Student: The target is a DNA-binding ferritin-like protein of the Dps family, from Actinomycetes.

Target sequence: MNNLLNRLVGDKKAWKRMEARAAELPADYRTVYSEMKSYMWRFTAGDGMDIVAILRDVLDLFETEAAAGRPVVEVTGTDLAAFCDAWLPEQHDAYRDKLRANLNEVAQKLS

Starting binder, 71 residues: SRDERILRAIKELHRRAKKALETGNYTPSDLERIKREHNRASLAIIMVFDSEEALLLLSEIDEIIKKLEAQ

How does the binder sit?

Tutor: All structures and binding effects here are computed, not measured. The binder's second helix lies against the target's Leu8, Lys12, Trp15, Trp41 and Thr44. The following loop forms salt bridges with target Lys12 and Lys16, and the third helix covers target Leu4, Leu5 and Leu8. We compare each mutant with the reference, the best design so far.

Student: Take methionine in place of Val48, which has no steady target contact, and leucine in place of Phe49, which grazes target Lys12. Does this mutant bind less or more avidly?

Tutor: More avidly, by prediction, so it becomes the reference. Met48 reaches target Trp41, and Leu49 makes a backbone hydrogen bond to target Lys12. Methionine's extra length may help, but the changes share the credit.

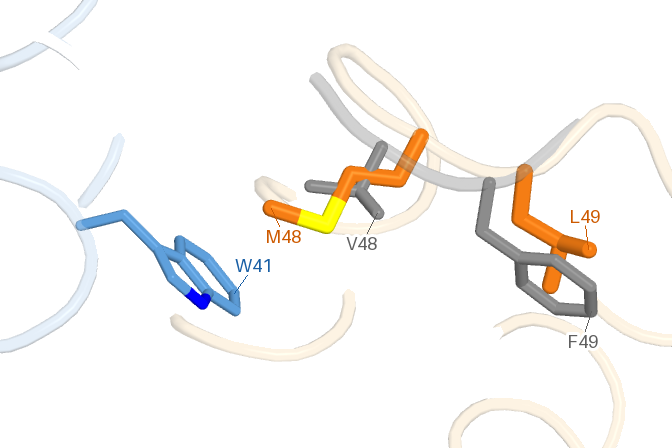
Methionine at 48 and leucine at 49 near target Trp41, with old side chains gray, new ones orange and target residues blue. Each close-up shows one of several predicted models, with close polar atoms joined by dashes; the text counts only contacts that most of the models share.

Student: Ile45, in the second helix, hydrogen-bonds to target Lys12 through its backbone. Tell me if tryptophan in place of Ile45 compromises binding.

Tutor: It doesn't; predicted binding strengthens, and we keep it. Trp45 retains that bond and packs against target Leu8, Val9 and Lys12. Its broad ring probably covers more nonpolar surface.

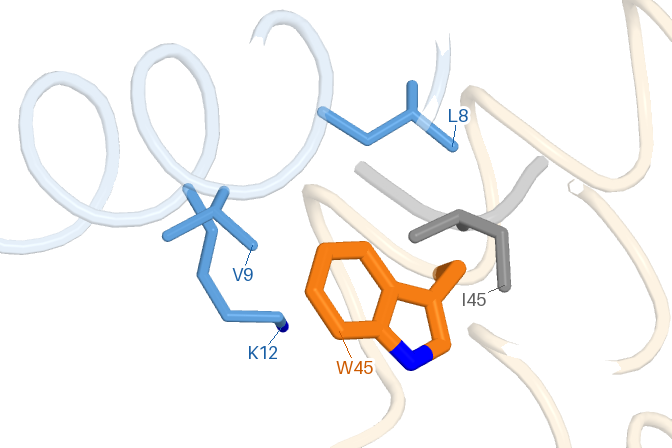
Tryptophan in place of Ile45, beside target Leu8, Val9 and Lys12.

Student: Is binding preserved with methionine in place of that Trp45, tyrosine in place of His38, which brushes target Leu4, and glutamine in place of Asn39, which has no steady contact?

Tutor: No, it's predicted to be reduced. Met45 keeps the backbone bond but packs only against target Leu8. Tyr38 finds no steady partner, and Gln39 skims target Gly48. Losing the ring is a plausible cause, though it isn't isolated.

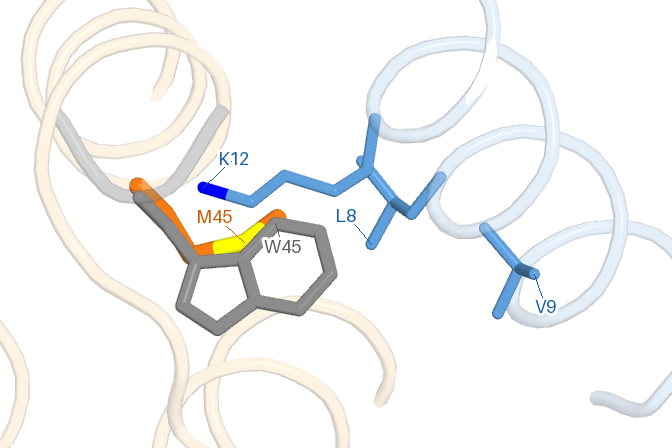
Methionine in place of Trp45, with target Leu8, Val9 and Lys12.

Student: Is it true that methionine in place of Leu49, the loop residue bonded to target Lys12, would leave binding unaffected?

Tutor: Yes, essentially unaffected in the model, so Leu49 stays. The hydrogen bond persists, presumably because it uses the backbone, which both residues offer.

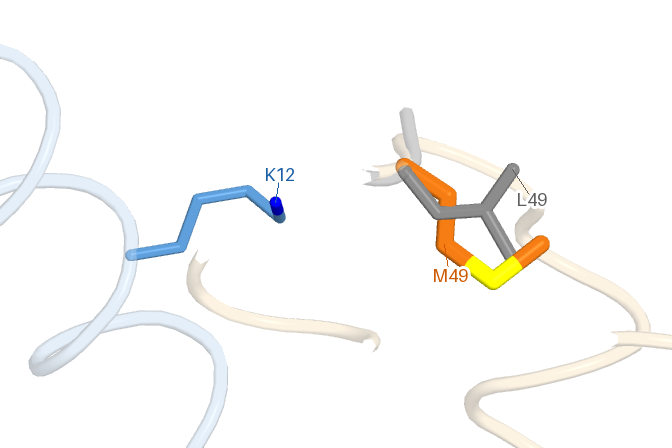
Methionine in place of Leu49, next to target Lys12.

Student: Next come isoleucine in place of Thr27, glutamine in place of Ser42 and phenylalanine in place of Leu43. Thr27 has no steady contact, Ser42 touches target Leu8, and Leu43 touches target Trp41, Thr44 and Ile51. Should this combination be avoided?

Tutor: No, it boosts predicted binding, and all three carry forward. Phe43 packs against target Trp41, Asp50, Ile51 and Val52, Gln42 touches target Leu4 and Leu8, and Ile27 remains without a partner. The larger ring may fill a mostly nonpolar patch better, but no change stands alone here.

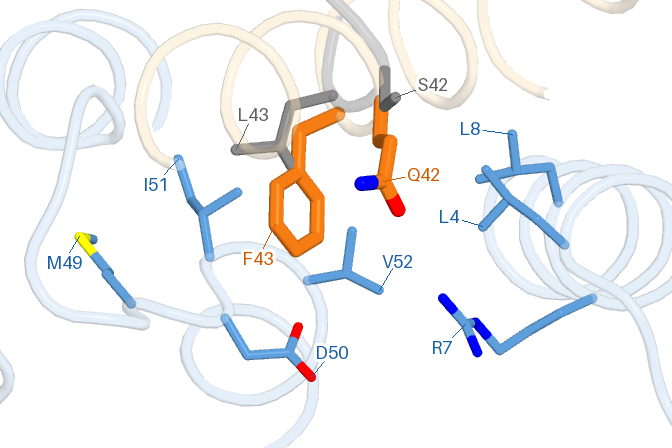
Glutamine at 42 and phenylalanine at 43, with target Leu4, Leu8, Asp50, Ile51 and Val52.

Student: Arg36 rests on target Ala45 and Gly46, and Ala44 on target Trp41. With threonine in place of both, which binds more tightly, mutant or reference?

Tutor: The reference, by a wide predicted margin. The threonine at 36 hardly reaches target Ala45, the one at 44 has no steady contact, and binder Arg40 loses its hydrogen bonds to target Trp41 and Thr44. Shortening 36 or crowding 44 could be responsible.

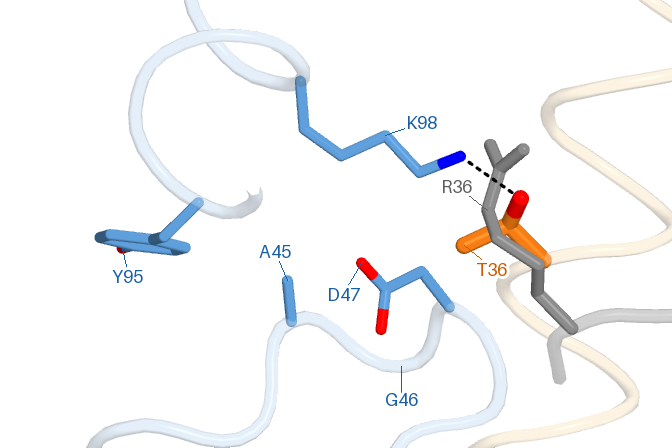
Threonine in place of Arg36, near target Ala45 and Gly46.

Student: Consider valine in place of Phe43, on that nonpolar patch, and tryptophan in place of binder Asp50, which pairs with target Lys12 and Lys16. Is binding less or more avid?

Tutor: Far less avid, the prediction says. Val43 touches only target Trp41, while Trp50 leans on target Lys12 without salt bridges. Lost packing and lost charge pairing probably both matter.

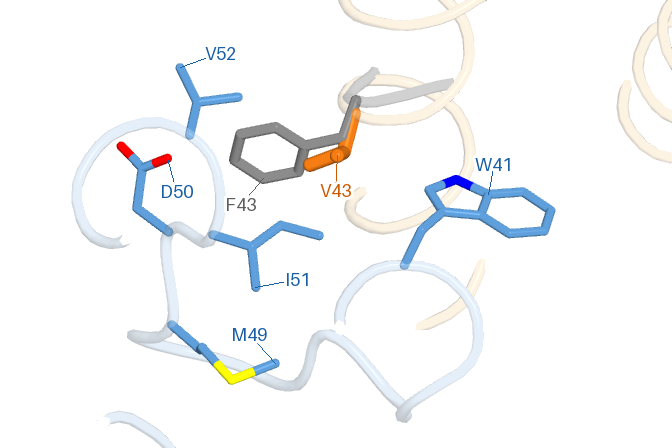
Valine in place of Phe43, with target Trp41, Ile51 and Val52.

Student: Asn39, in the second helix, just brushes target Thr44 and Met49. Tell me whether tyrosine in place of Asn39 compromises binding.

Tutor: No, it strengthens computed binding and gives us a new reference. Tyr39 packs against target Gly48 and Met49 and hydrogen-bonds to their backbone. A long ring with a polar tip seems well suited to reaching this loop.

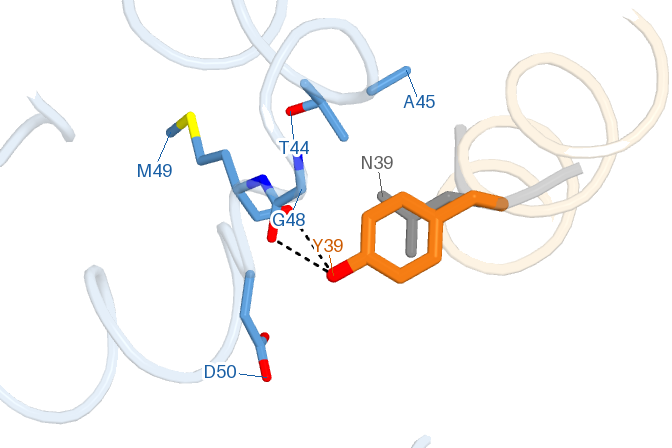
Tyrosine in place of Asn39, beside target Gly48 and Met49.

Student: Leu56, in the third helix, lies against target Leu5. Is binding preserved with proline in place of Leu56?

Tutor: No, it's predicted to fall sharply. Pro56 has no steady contact, and binder Tyr39 lets go of target Gly48. Proline lacks the amide hydrogen a helix needs, so it may distort the binder too.

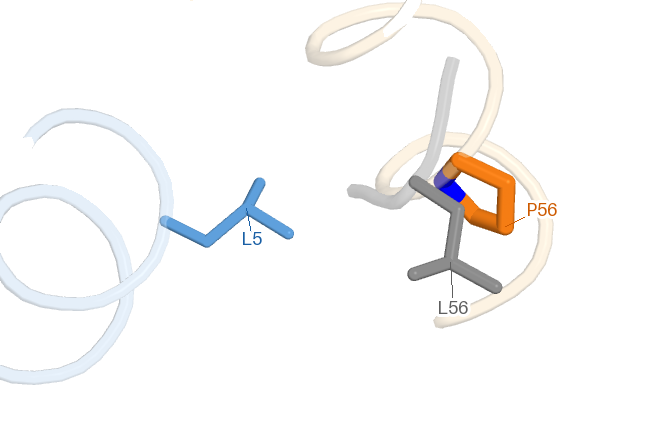
Proline in place of Leu56, near target Leu5.

Student: Arg40 hydrogen-bonds to the backbone of target Trp41 and Thr44, and Phe43 and Ala44 both touch that tryptophan. Would glutamine in place of Arg40, serine in place of Phe43 and leucine in place of Ala44 leave binding unaffected?

Tutor: No, modelled binding would drop steeply. Gln40 merely rests on target Ala45, and Ser43 scarcely meets target Trp41, though Leu44 still packs there. Losing the hydrogen bonds and the ring together probably explains much of it.

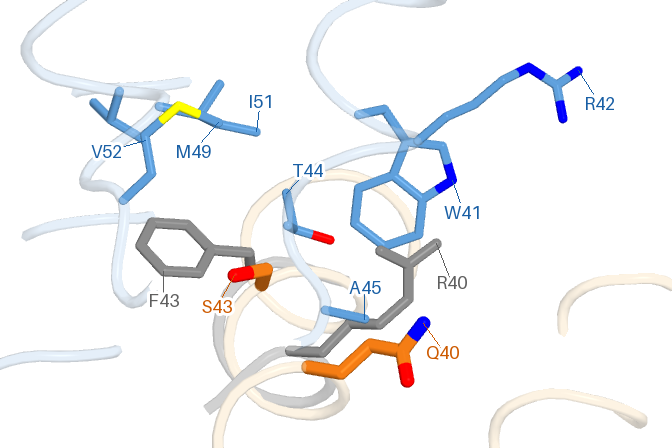
Glutamine at 40 and serine at 43, with target Trp41, Thr44, Ala45 and Ile51.

Student: Met47 touches target Trp15, Trp41 and Ile51, with a backbone bond to Trp15, and Leu55 covers target Leu5 and Leu8. Should leucine in place of Met47 with phenylalanine in place of Leu55 be avoided?

Tutor: Yes, predicted binding drops greatly. Leu47 keeps only its packing on target Trp15. Phe55 adds target Val9, but the binder shifts, and Tyr39 loses its backbone bonds to the target loop. Branched leucine may not reach where flexible methionine does, or the bulkier Phe55 may displace the binder.

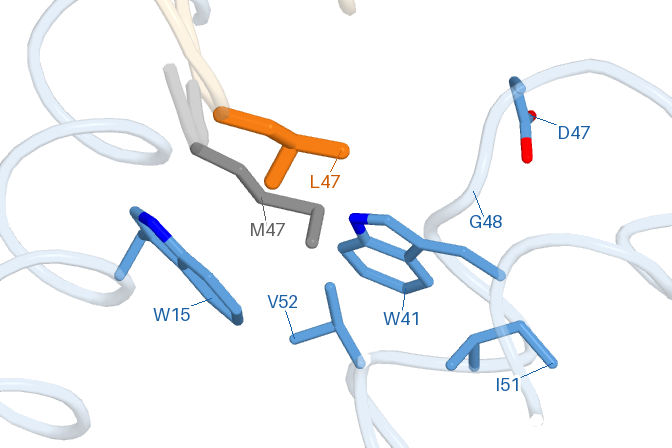
Leucine in place of Met47, among target Trp15, Trp41 and Ile51.

Student: Ile46 packs against target Leu8, Asp11 and Trp15, and like Leu49 it has a backbone bond to target Lys12. With tyrosine in place of Ile46 and tryptophan in place of Leu49, which binds more tightly, mutant or reference?

Tutor: The reference is predicted to, by far. Tyr46 adds target Val52 and a hydrogen bond to target Asp11, but Trp49 loses the backbone bond, and binder Tyr39 leaves target Gly48. Either bulky ring could be disturbing the fit.

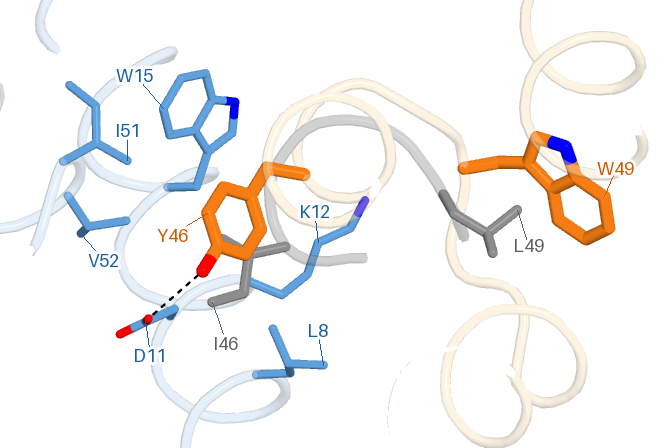
Tyrosine at 46 and tryptophan at 49, with target Leu8, Asp11, Lys12 and Trp15.

Student: And with tyrosine in place of Ile46 alone, is binding less or more avid than the reference's?

Tutor: Much less avid in the prediction, so this change suffices for a large loss. Tyr46 gains those same contacts, yet binder Tyr39 again leaves target Gly48, and Arg40 stops packing on target Trp41. The ring may be too large to let its neighbours settle.

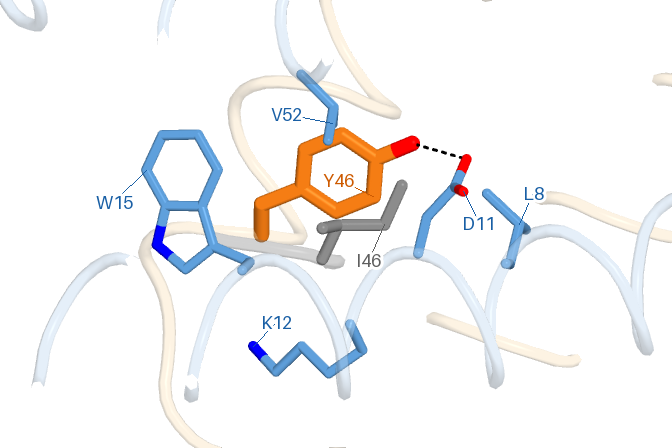
Tyrosine in place of Ile46, with target Leu8, Asp11, Trp15 and Val52.

Student: Met47 spans the target's two tryptophans, and binder Asp50 pairs with target Lys16. Tell me if tyrosine in place of Met47 with serine in place of Asp50 compromises binding.

Tutor: Yes, severely, as computed. Tyr47 touches both tryptophans and target Val52, but loses target Ile51 and the backbone bond to Trp15. Uncharged Ser50 makes no salt bridge. Either loss could contribute.

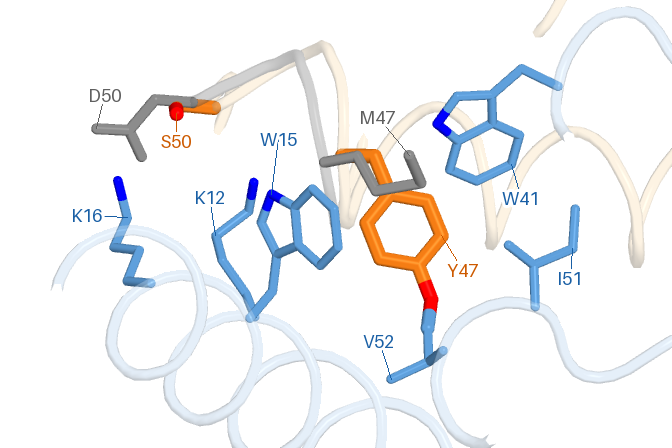
Tyrosine at 47 and serine at 50, with target Lys12, Trp15, Lys16 and Trp41.

Student: Is binding preserved with lysine in place of Arg40, which bonds to the target backbone, and isoleucine in place of Ala44, which touches target Trp41?

Tutor: No, it's expected to weaken. Both new residues pack against target Trp41, but Lys40 makes neither hydrogen bond. Charge alone may not replace arginine's forked tip, although the bulk of Ile44 could also be responsible.

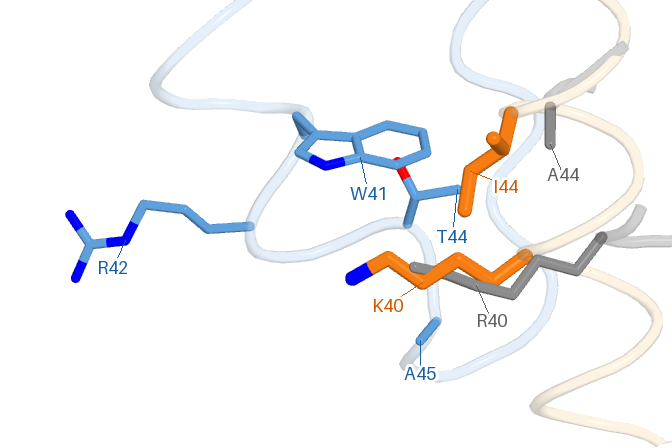
Lysine at 40 and isoleucine at 44, near target Trp41, Thr44 and Ala45.

Student: Leu58, in the third helix, packs against target Leu8. Is it true that alanine in place of Leu58 would leave binding unaffected?

Tutor: No, predicted binding would drop a long way. Ala58 only grazes target Leu4, and binder Phe43 and Met47 both lose target Ile51. Leucine's nonpolar bulk probably helps seat the whole interface.

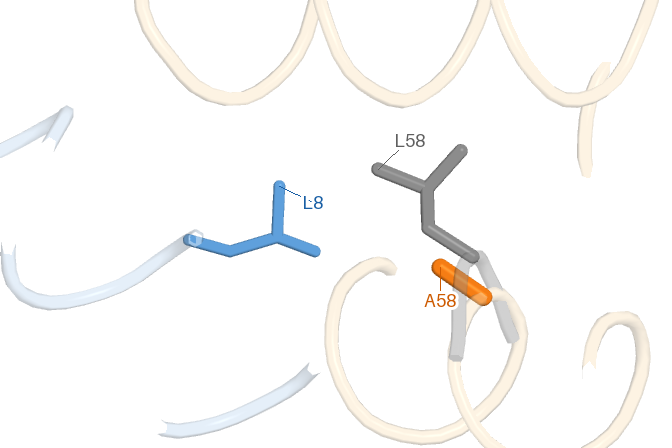
Alanine in place of Leu58, beside target Leu8.

Student: Further along that helix, Asp62 touches target Leu4. Should glutamate in place of Asp62 be avoided?

Tutor: Not necessarily; it's neutral in the model, and the reference stands. Glu62 keeps the contact and the charge, so the extra length seems to matter little.

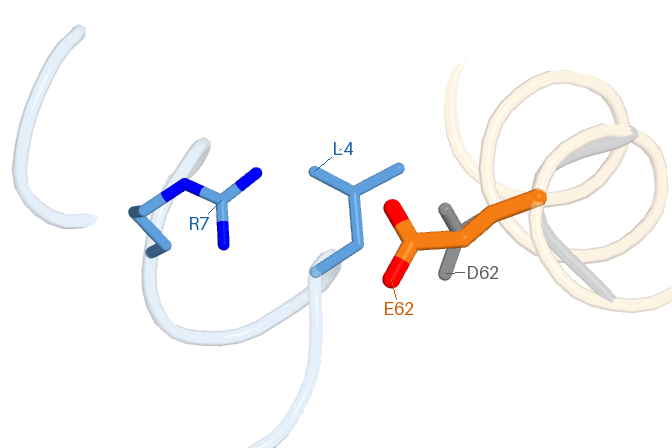
Glutamate in place of Asp62, with the old binder laid onto the new pose, near target Leu4 and Arg7.

Student: Tyr39 and Arg40 bond to the target backbone, and Ile46 lies against target Leu8 and Trp15. With methionine in place of Tyr39, tryptophan in place of Arg40 and aspartate in place of Ile46, which binds more tightly, mutant or reference?

Tutor: The reference, by a large predicted margin. The mutant has no reliable placement, so its contacts are unknown. Plausibly it suffers from losing two hydrogen-bonding groups and putting a negative charge beside nonpolar residues and target Asp11.

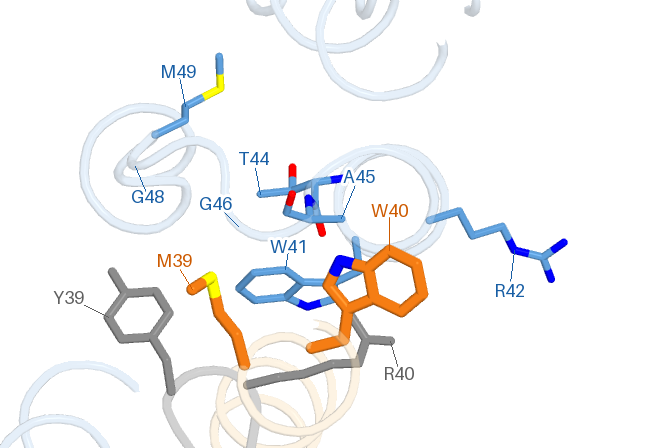
Methionine at 39 and tryptophan at 40, with target Trp41, Thr44, Gly48 and Met49.

Student: Which design is best overall?

Tutor: The mutant that introduced Tyr39, which also carries Ile27, Gln42, Phe43, Trp45, Met48 and Leu49. It is predicted to bind far better than the start, with a confidently modelled interface.

Final sequence: SRDERILRAIKELHRRAKKALETGNYIPSDLERIKREHYRAQFAWIMMLDSEEALLLLSEIDEIIKKLEAQ

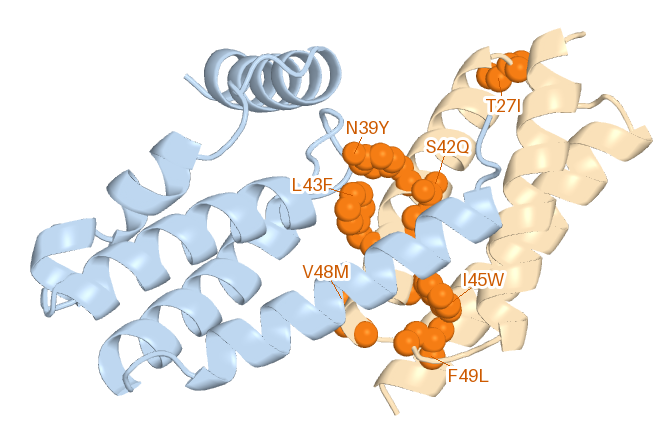
The final complex, with the target pale blue, the binder pale orange and side chains that differ from the start as orange spheres.

Student: So what does this target want from a binder?

Tutor: The predictions favor well-fitted nonpolar packing with polar anchors around it. Against the target's Leu5-to-Trp15 stretch, they favor a broad tryptophan at binder position 45, a compact isoleucine at 46, and leucines at 56 and 58. Around target Trp41 and Ile51, they favor phenylalanine at 43, small alanine at 44 and flexible methionine at 47, though that evidence comes from combined changes.

For anchors, they favor binder Tyr39 and Arg40 bonding to the target backbone, and binder Asp50 opposite target Lys16, the last two also judged only in combinations. Binder positions 49 and 62 tolerate conservative swaps. The predictions argue against proline at 56, trimming Leu58, removing the anchors, and tyrosine at 46, where extra local contacts come with losses elsewhere.